The target is a 2Fe-2S iron-sulfur cluster-binding protein from Algiphilus sp., or possibly one domain of it. Its site is a surface of strands and neighboring loops, approached here by a nanobody (VHH).

Target sequence: MGKVIFIEADGNSRCLEAAEGQNLMQCAVDHLLPGIAGDCGGCCSCATCHAYVDPGWLAAAGVAGEEEQLMIEGAIEPQPNSRLLCQITMSKALDGVVIHLPEPAL

Starting nanobody: EVQLVESGGGLVQPGGSLRLSCAASGGTISTSTMGWFRQAPGKEREFVAAIYVEFGSTAYADSVKGRFTISADNSKNTAYLQMNSLKPEDTAVYYCAKWDYRLGYDWGQGTLVTVSS

This is the structural model for those sequences.
Amino acid sequence: MGKVIFIEADGNSRCLEAAEGQNLMQCAVDHLLPGIAGDCGGCCSCATCHAYVDPGWLAAAGVAGEEEQLMIEGAIEPQPNSRLLCQITMSKALDGVVIHLPEPAL
Amino acid sequence: EVQLVESGGGLVQPGGSLRLSCAASGGTISTSTMGWFRQAPGKEREFVAAIYVEFGSTAYADSVKGRFTISADNSKNTAYLQMNSLKPEDTAVYYCAKWDYRLGYDWGQGTLVTVSS
């Protein structure tokens, strides 16, 4: 188990636990966090799990692959620290990771 | 706008300790990530440590793990970097930083740390 800190766009934050090997999109969806829809079920075919990895944890989160980077370009307000949460898997290196959630879209 | 003022830098012998402070004004640090970066002469600025203040979650560069400790005091709106077992390689200007996904980085002015005999 590892801790994931989600910071919502309004500044509200949640410290949640994810099992090693669990992707962070599933963790966010399971706790009904706003801004993460997970429409593609984690297959990296949409950008509905787009979020921002806090710069302090970027090294631990790793580099987005080419397919992920293309999907991120279609997200709302992409930034250098944008990731798709379905592509980030909890590990010991990510324990305590901070994720910033975008404003819920509609 | 948030302003960050670093203090605590100086000259110290190898194996010594220093504590850096970063006082913030114009915004609270309690719901923010505070970080320390450093830049040695002729090198790029590199990440040292970060803390998400509300939950106390921390991250460290491999080169400082076990020697440096980042912390914060919400009542003083201040972040700290305790640096122990200092090495000459730690010589750099240390910058306090606050990151916000909408605004980007806010940086302090930097405080020089020199580790030398």
């Amino acid at each position: 188990m590892g801790k994931v800190i989600f910071i919502e766009a309004d500044g509200n934050s949640r410290c949640l636990e994810a099992a090693e090997g669990q992707n962070l999109m599933q963790c966010a969806v399971d706790h009904l966090l706003p801004g993460i829809a997970g429409d593609c079920g984690g297959c990296c075919s949409c950008a509905t799990c787009h979020a921002y990895v806090d710069p302090g944890w970027l090294a631990a989160a790793g580099v987005a692959g080419e397919e992920e980077q293309l999907m991120i370009e279609g997200a709302i307000e992409p930034q250098p620290n944008s990731r798709l949460l379905c592509q980030i898997t909890m590990s010991k290196a990510l324990d305590g990771v901070v994720i910033h959630l975008p404003e819920p879209a509609l | 706008e948030v302003q960050l003022v670093e203090s605590g830098g100086g000259l110290v012998q190898p194996g010594g300790s220093l504590r850096l402070s970063c006082a913030a004004s114009g915004g609270t640090i309690s719901t923010s990530t505070m970080g320390w970066f450093r830049q040695a002469p002729g090198k790029e600025r590199e990440f040292v440590a970060a803390i998400y203040v509300e939950f106390g979650s921390t991250a460290y560069a491999d080169s400082v793990k076990g020697r440096f400790t980042i912390s914060a005091d919400n009542s003083k709106n201040t972040a700290y970097l305790q640096m122990n077992s200092l090495k000459p390689e730690d010589t750099a200007v240390y910058y306090c930083a606050k990151w916000d996904y909408r605004l980007g980085y806010d940086w302090g002015q930097g405080t020089l740390v020199t580790v030398s005999s």

Residues are numbered sequentially along each chain, without an antibody numbering scheme. The site includes target Ile5, Ile7, Gly11 to Cys15, Tyr52, Val98 and His100 in strands, and Ala9, Asp10, Asp54 to Trp57, Asn81 and Gly96 in loops.

Every structure here, and every gain, loss or lack of change, is a computational estimate rather than a measurement. Each mutant is made from and compared with the parent sequence, the best design so far. Its edits, all in the nanobody, are carried forward only if it ranks better.

## Mutant 1: positions 57, 58 and 59

Changing serine 57 to valine, threonine 58 to tyrosine and alanine 59 to isoleucine in CDR2 is predicted to be very harmful. In the parent sequence, Ser57 hydrogen-bonds to the backbone of target Gly96, Thr58 grazes target Trp57, and Ala59 rests against that same tryptophan. The mutant has no reliable modelled placement, so its contacts are unknown. The added bulk may crowd this patch, but no single edit can be blamed.

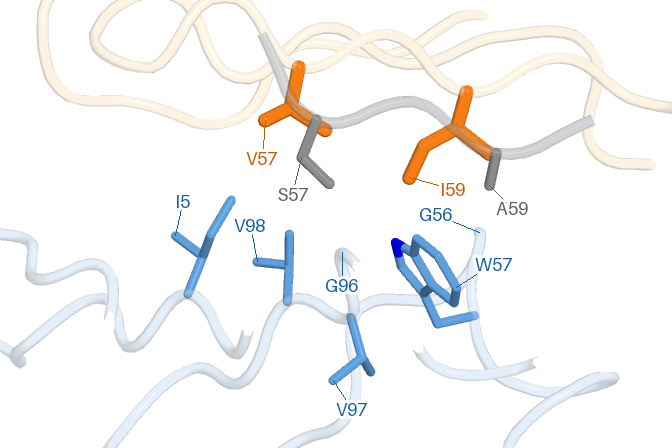
Serine 57 to valine and alanine 59 to isoleucine near target Trp57 and Gly96, with old side chains in gray, new ones in orange and target residues in blue. In every panel, a dashed line is a polar contact in that particular model; only those that persist from model to model count as bonds in the text.

## Mutant 2: position 55

The CDR2 edit phenylalanine 55 to leucine is predicted to diminish binding. The original ring lies against target Ile5 and Cys15, whereas the leucine mutant's position on the target is uncertain. Leucine is also hydrophobic, but it may lack the breadth to cover both residues.

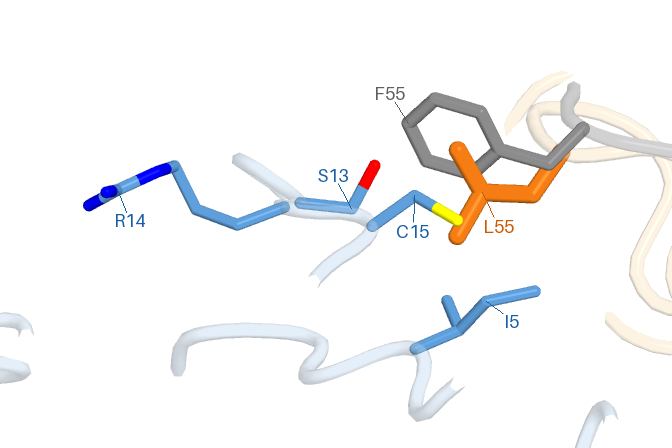
Phenylalanine 55 to leucine, overlaid on the parent's pose, with target Ile5, Ser13, Arg14 and Cys15.

## Mutant 3: positions 33, 55 and 57

With threonine 33 to serine, phenylalanine 55 to alanine and serine 57 to alanine, the modelled interaction gets weaker. Thr33, in CDR1, touches and hydrogen-bonds to target Asp54, and serine retains a hydroxyl. The alanines remove the ring beside target Ile5 and the hydroxyl beside target Gly96. No dependable complex emerges, though mutant 2 makes the missing ring a plausible cause.

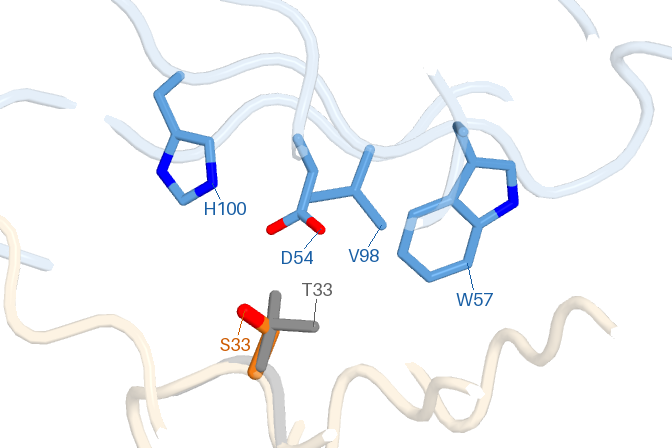
Threonine 33 to serine, overlaid on the parent's pose, with target Asp54, Trp57, Val98 and His100.

## Mutant 4: position 59

Alanine 59 to isoleucine, on its own, ranks far worse. Alanine's methyl group sits against target Trp57, and the isoleucine mutant cannot be placed with confidence. The likely explanation is too little room for a branched side chain. This edit could by itself account for mutant 1.

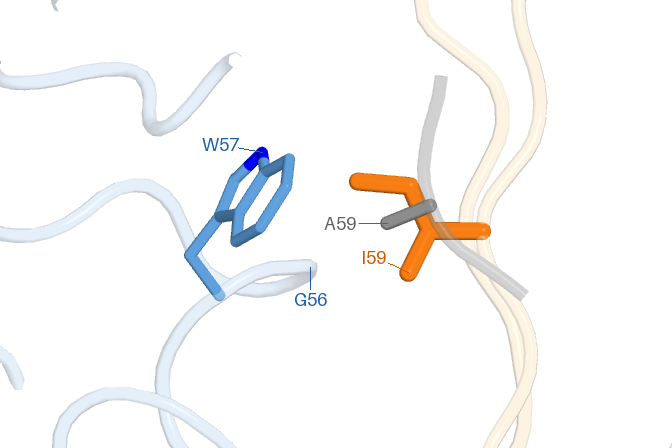
Alanine 59 to isoleucine beside target Gly56 and Trp57.

## Mutant 5: positions 101 and 105

Two CDR3 edits, tyrosine 101 to asparagine and tyrosine 105 to leucine, are predicted to diminish binding sharply. The binder's Tyr101 lies against target Tyr52 and hydrogen-bonds through its own backbone to target Gln79, while Tyr105 contacts target Pro55. Both rings disappear together and the pose is unresolved, so their contributions cannot be separated.

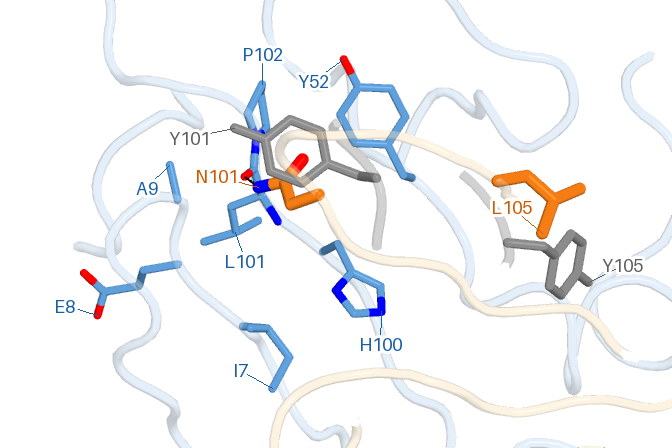
Tyrosine 101 to asparagine and tyrosine 105 to leucine, with target Ala9, Tyr52, His100 and Pro102.

## Mutant 6: position 99

Changing tryptophan 99 to tyrosine in CDR3 is predicted to boost binding. The tryptophan contacts target Pro55, Asn81 and His100. Tyrosine stays against Pro55 and His100 and forms a hydrogen bond with Asn81, suggesting that a ring with a polar tip suits this partly polar patch. The mutant becomes the parent sequence.

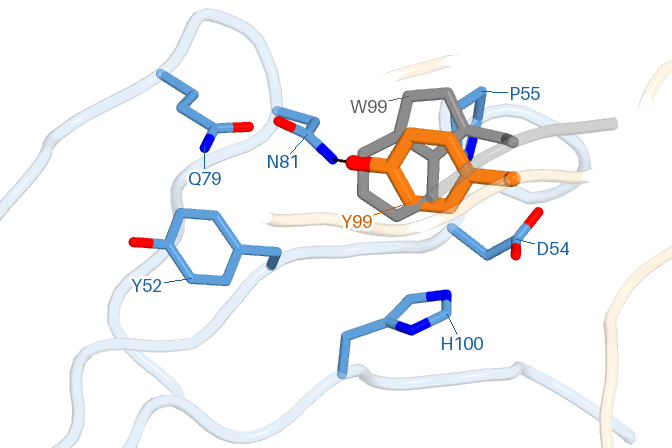
Tryptophan 99 to tyrosine among target Pro55, Asn81 and His100.

## Mutant 7: position 57

Serine 57 to valine alone is predicted to be harmless, ranking about level with the parent sequence. Valine gives up the hydrogen bond to the backbone of target Gly96, but keeps touching that residue and adds contacts with target Ile5 and Trp57. The nonpolar packing appears to offset the lost bond. Serine is retained.

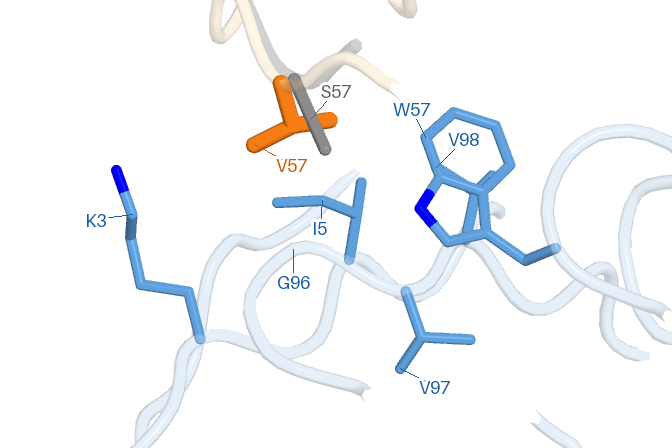
Serine 57 to valine near target Ile5, Trp57 and Gly96.

## Mutant 8: positions 101 and 105

Combining tyrosine 101 to isoleucine with tyrosine 105 to glutamate makes the modelled interaction much weaker. In the current parent sequence, Tyr101 contacts target Tyr52, His100 and Pro102, and Tyr105 still meets target Pro55. The mutant yields no trustworthy pose. Isoleucine may cover less surface than the ring, and a charge may suit proline poorly, but neither effect is isolated.

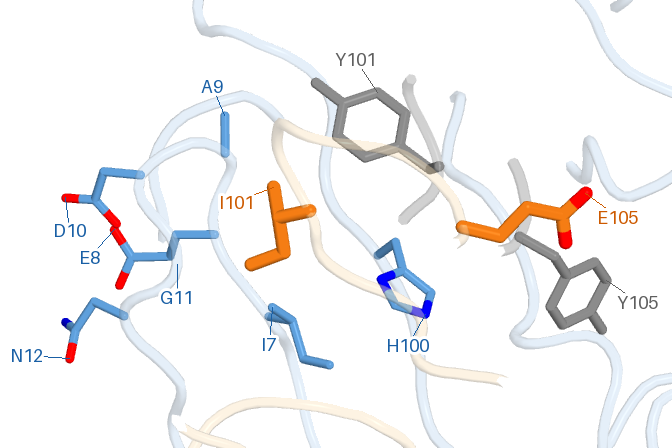
Tyrosine 101 to isoleucine and tyrosine 105 to glutamate, overlaid on the parent's pose, with target Ala9, Asp10, Gly11 and His100.

## Mutant 9: positions 51, 101 and 105

The mutant carrying isoleucine 51 to leucine, tyrosine 101 to serine and tyrosine 105 to phenylalanine ranks far worse. Ile51, in CDR2, only brushes target Trp57, and phenylalanine preserves a ring that could meet target Pro55. Serine at 101 is the most drastic change and thus the leading suspect, although no reliable structure supports this.

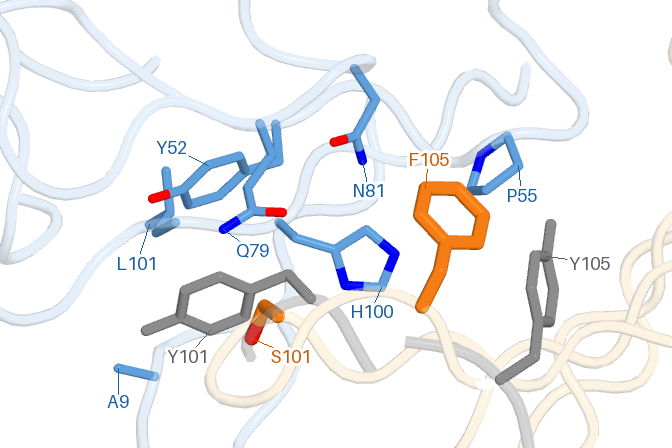
Tyrosine 101 to serine and tyrosine 105 to phenylalanine, with target Tyr52, Pro55, Gln79 and His100.

## Mutant 10: position 57

Serine 57 to tyrosine is predicted to be very harmful. Serine fits against target Gly96, while the tyrosine mutant finds no settled position. Since valine is tolerated without the hydrogen bond, the size of the ring is the more probable obstacle.

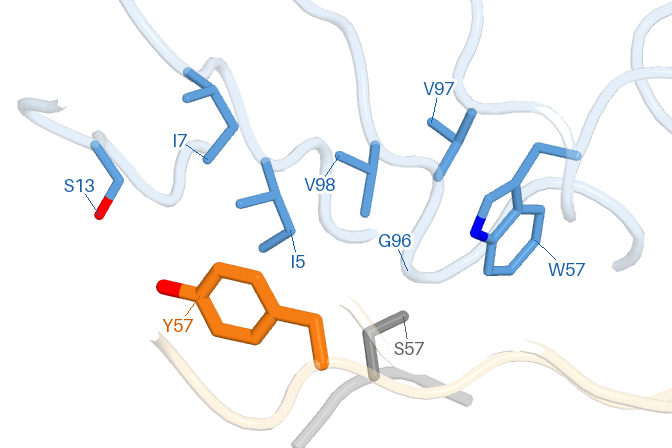
Serine 57 to tyrosine near target Ile5, Trp57, Gly96 and Val98.

## Mutant 11: position 101

With tyrosine 101 to aspartate as the sole edit, predicted binding falls steeply. A short, charged side chain replaces the ring that meets target Tyr52, His100 and Pro102, and the new contacts cannot be determined. Lost packing, the new charge or a reshaped CDR3 could be responsible. Position 101 is evidently sensitive even when Tyr105 is intact.

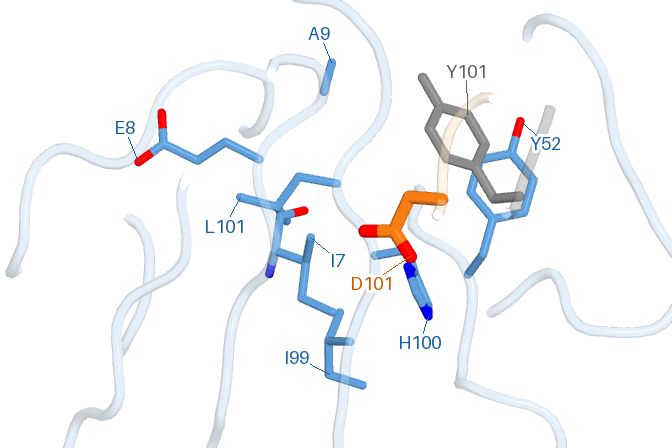
Tyrosine 101 to aspartate, overlaid on the parent's pose, with target Glu8, Ala9, Tyr52 and His100.

## Mutant 12: position 102

The CDR3 edit arginine 102 to tryptophan is predicted to diminish binding. Arginine forms a salt bridge with target Glu103, whereas the uncharged tryptophan merely rests against it. The backbone hydrogen bond from the binder's Tyr101 to target Gln79 also disappears. The positive charge may therefore both pair with the target and help position the loop.

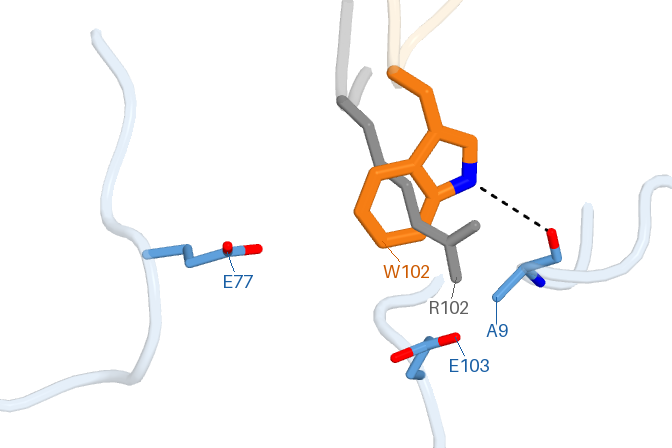
Arginine 102 to tryptophan with target Ala9, Glu77 and Glu103.

## Mutant 13: positions 31, 57 and 101

Together, threonine 31 to serine, serine 57 to tyrosine and tyrosine 101 to leucine rank far worse. Thr31, in CDR1, makes only marginal contact with target Gly11, and the mutant's placement is unreliable. Tyrosine at 57 causes a large predicted loss on its own, so little can be learned about the other two edits.

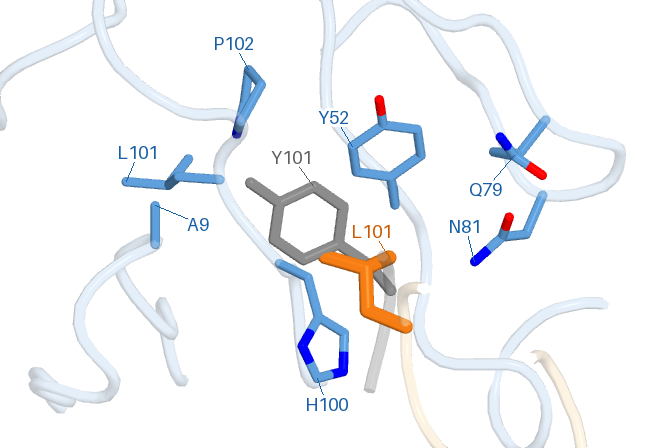
Tyrosine 101 to leucine with target Tyr52, Gln79, His100 and Pro102.

## Mutant 14: positions 57, 58 and 101

Changing serine 57 to arginine, threonine 58 to valine and tyrosine 101 to phenylalanine greatly weakens the modelled interaction. Arginine is probably too long for the space beside target Gly96, while Thr58 has little contact to lose. Phenylalanine keeps the ring at 101 but drops its hydroxyl. With three edits and no credible pose, the value of that hydroxyl remains open.

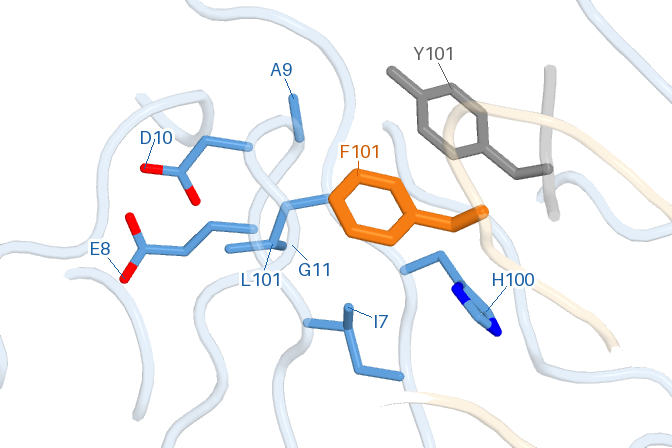
Tyrosine 101 to phenylalanine, overlaid on the parent's pose, with target Ala9, Asp10, Gly11 and His100.

## Mutant 15: positions 31 and 33

The CDR1 pair threonine 31 to arginine and threonine 33 to serine is predicted to be helpful. Where Thr31 scarcely reaches target Gly11, the longer arginine lies against it and hydrogen-bonds to both its backbone and target Asn12. Ser33 keeps the hydrogen bond to target Asp54 but loses threonine's packing there. The binder's Arg102 also gains a hydrogen bond to the backbone of target Ala9. The new contacts point toward Arg31, though neither edit is tested alone. Both enter the parent sequence.

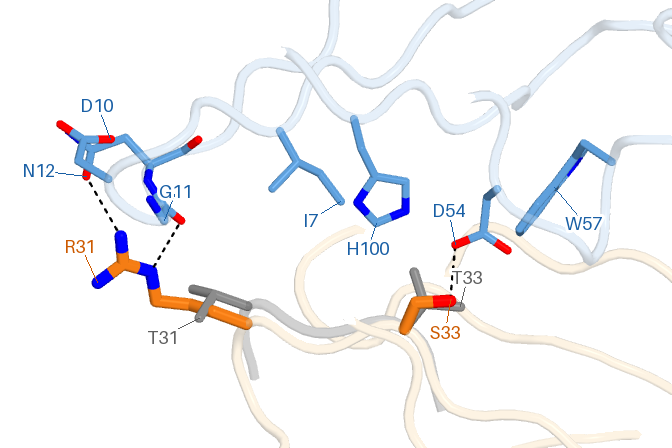
Threonine 31 to arginine and threonine 33 to serine, with target Gly11, Asn12 and Asp54.

## Mutant 16: positions 99 and 102

Tyrosine 99 to phenylalanine plus arginine 102 to tyrosine ranks worse. Phe99 still contacts target Pro55 and His100 but cannot hydrogen-bond to target Asn81. Tyr102 touches target Ala9 and Glu103 without arginine's hydrogen bond or salt bridge, and the binder's Tyr101 again loses its backbone bond to target Gln79. Packing seems a poor substitute for these polar links, although the cost cannot be divided between the edits.

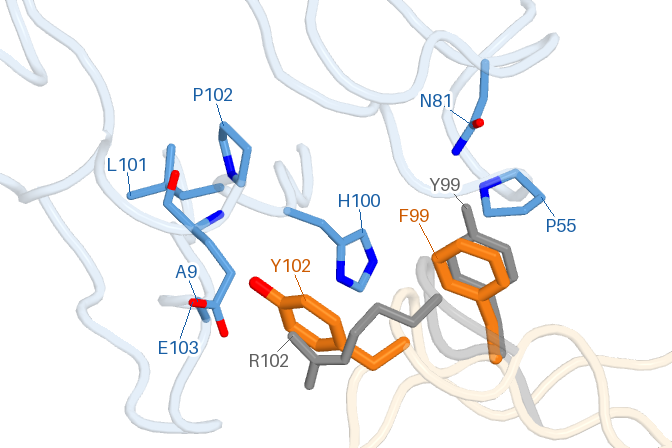
Tyrosine 99 to phenylalanine and arginine 102 to tyrosine, with target Ala9, Pro55, Asn81 and Glu103.

## Mutant 17: position 105

Tyrosine 105 to threonine leaves predicted binding about unchanged. The contact with target Pro55 goes, threonine finds no consistent partner, and the binder's Tyr101 stops touching target His100. The ring at 105 thus appears dispensable, which points to position 101 as the likelier source of the losses in mutants 5, 8 and 9. The edit is not carried forward.

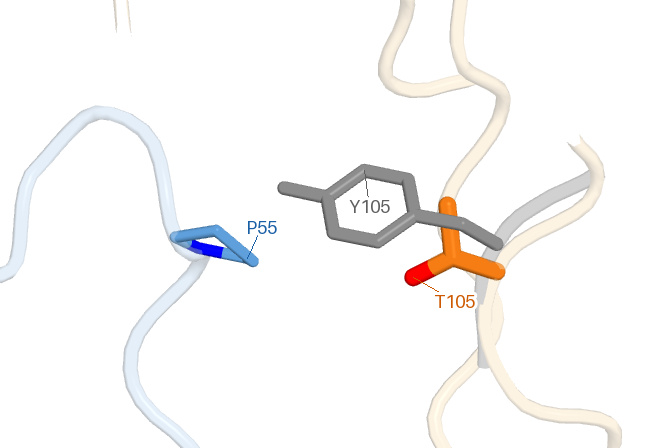
Tyrosine 105 to threonine beside target Pro55.

## Mutant 18: positions 55, 104 and 105

With phenylalanine 55 to tryptophan, glycine 104 to glutamate and tyrosine 105 to leucine, the modelled interaction gets stronger. Phe55 by now contacts target Ile5, Ser13, Arg14 and Cys15. Tryptophan packs against Ile5, Arg14 and Cys15 and hydrogen-bonds to Ser13, while the binder's Tyr52 loses its bond and packing with that serine. Neither glycine nor glutamate at 104 holds a steady target contact, and Leu105 only skims target Pro55.

Elsewhere, the binder's Tyr99 gains contact with target Asp54, and Tyr101 leaves target Tyr52 for Asp10 and Gly11. The broader ring at 55 is a plausible contributor, but the CDR3 rearrangement may matter too. All three edits are kept.

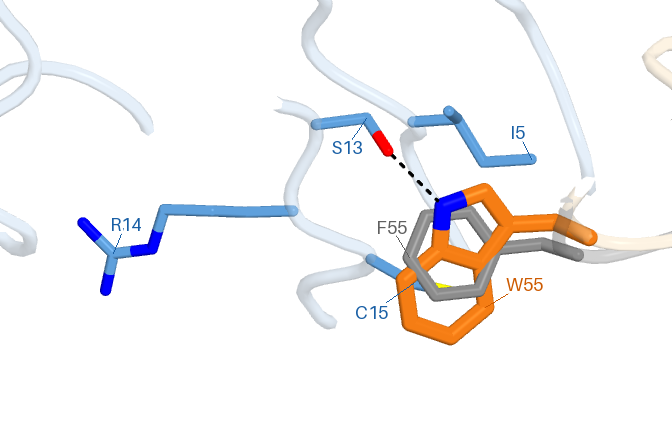
Phenylalanine 55 to tryptophan with target Ile5, Ser13, Arg14 and Cys15.

## The resulting design

Mutant 18 is the best design overall, ranking far better than the start with a confidently predicted interface. It differs from the start by Arg31, Ser33, Trp55, Tyr99, Glu104 and Leu105.

Final nanobody: EVQLVESGGGLVQPGGSLRLSCAASGGTISRSSMGWFRQAPGKEREFVAAIYVEWGSTAYADSVKGRFTISADNSKNTAYLQMNSLKPEDTAVYYCAKYDYRLELDWGQGTLVTVSS

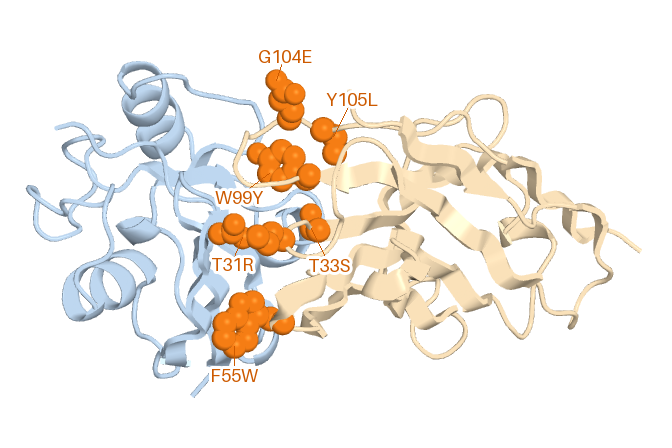
The whole final complex, with the target in pale blue, the nanobody in pale orange and side chains that differ from the start as orange spheres.

## What the predictions favor

In CDR2, the predictions favor a large aromatic residue at 55 over target Ile5, Arg14 and Cys15, and small residues nearby: serine or valine at 57 beside target Gly96, and alanine at 59 against target Trp57. Several unedited binder residues complete the interface, although their preferences are untested. Framework Phe47 meets target Gly56, Ala50 meets target Trp57, Tyr52 covers target Ile5, Ile7 and Val98, Glu54 bonds to target Ser13, and Leu103 contacts target Tyr52 and His100.

In CDR1, the favored pairing is arginine at 31, reaching target Gly11 and Asn12, with a small hydroxyl side chain at 33 for target Asp54. In CDR3, it is tyrosine at 99, which combines packing with a hydrogen bond to target Asn81, tyrosine at 101, and arginine at 102, whose salt bridge to target Glu103 appears in earlier models but is not among the final contacts. Position 105 appears tolerant.

The changes to avoid are a smaller side chain at 55, bulk at 57 or 59, an aromatic residue at 102, and replacement of Tyr101. Every mutant altered at 101 ranks far worse, though only aspartate is tested alone.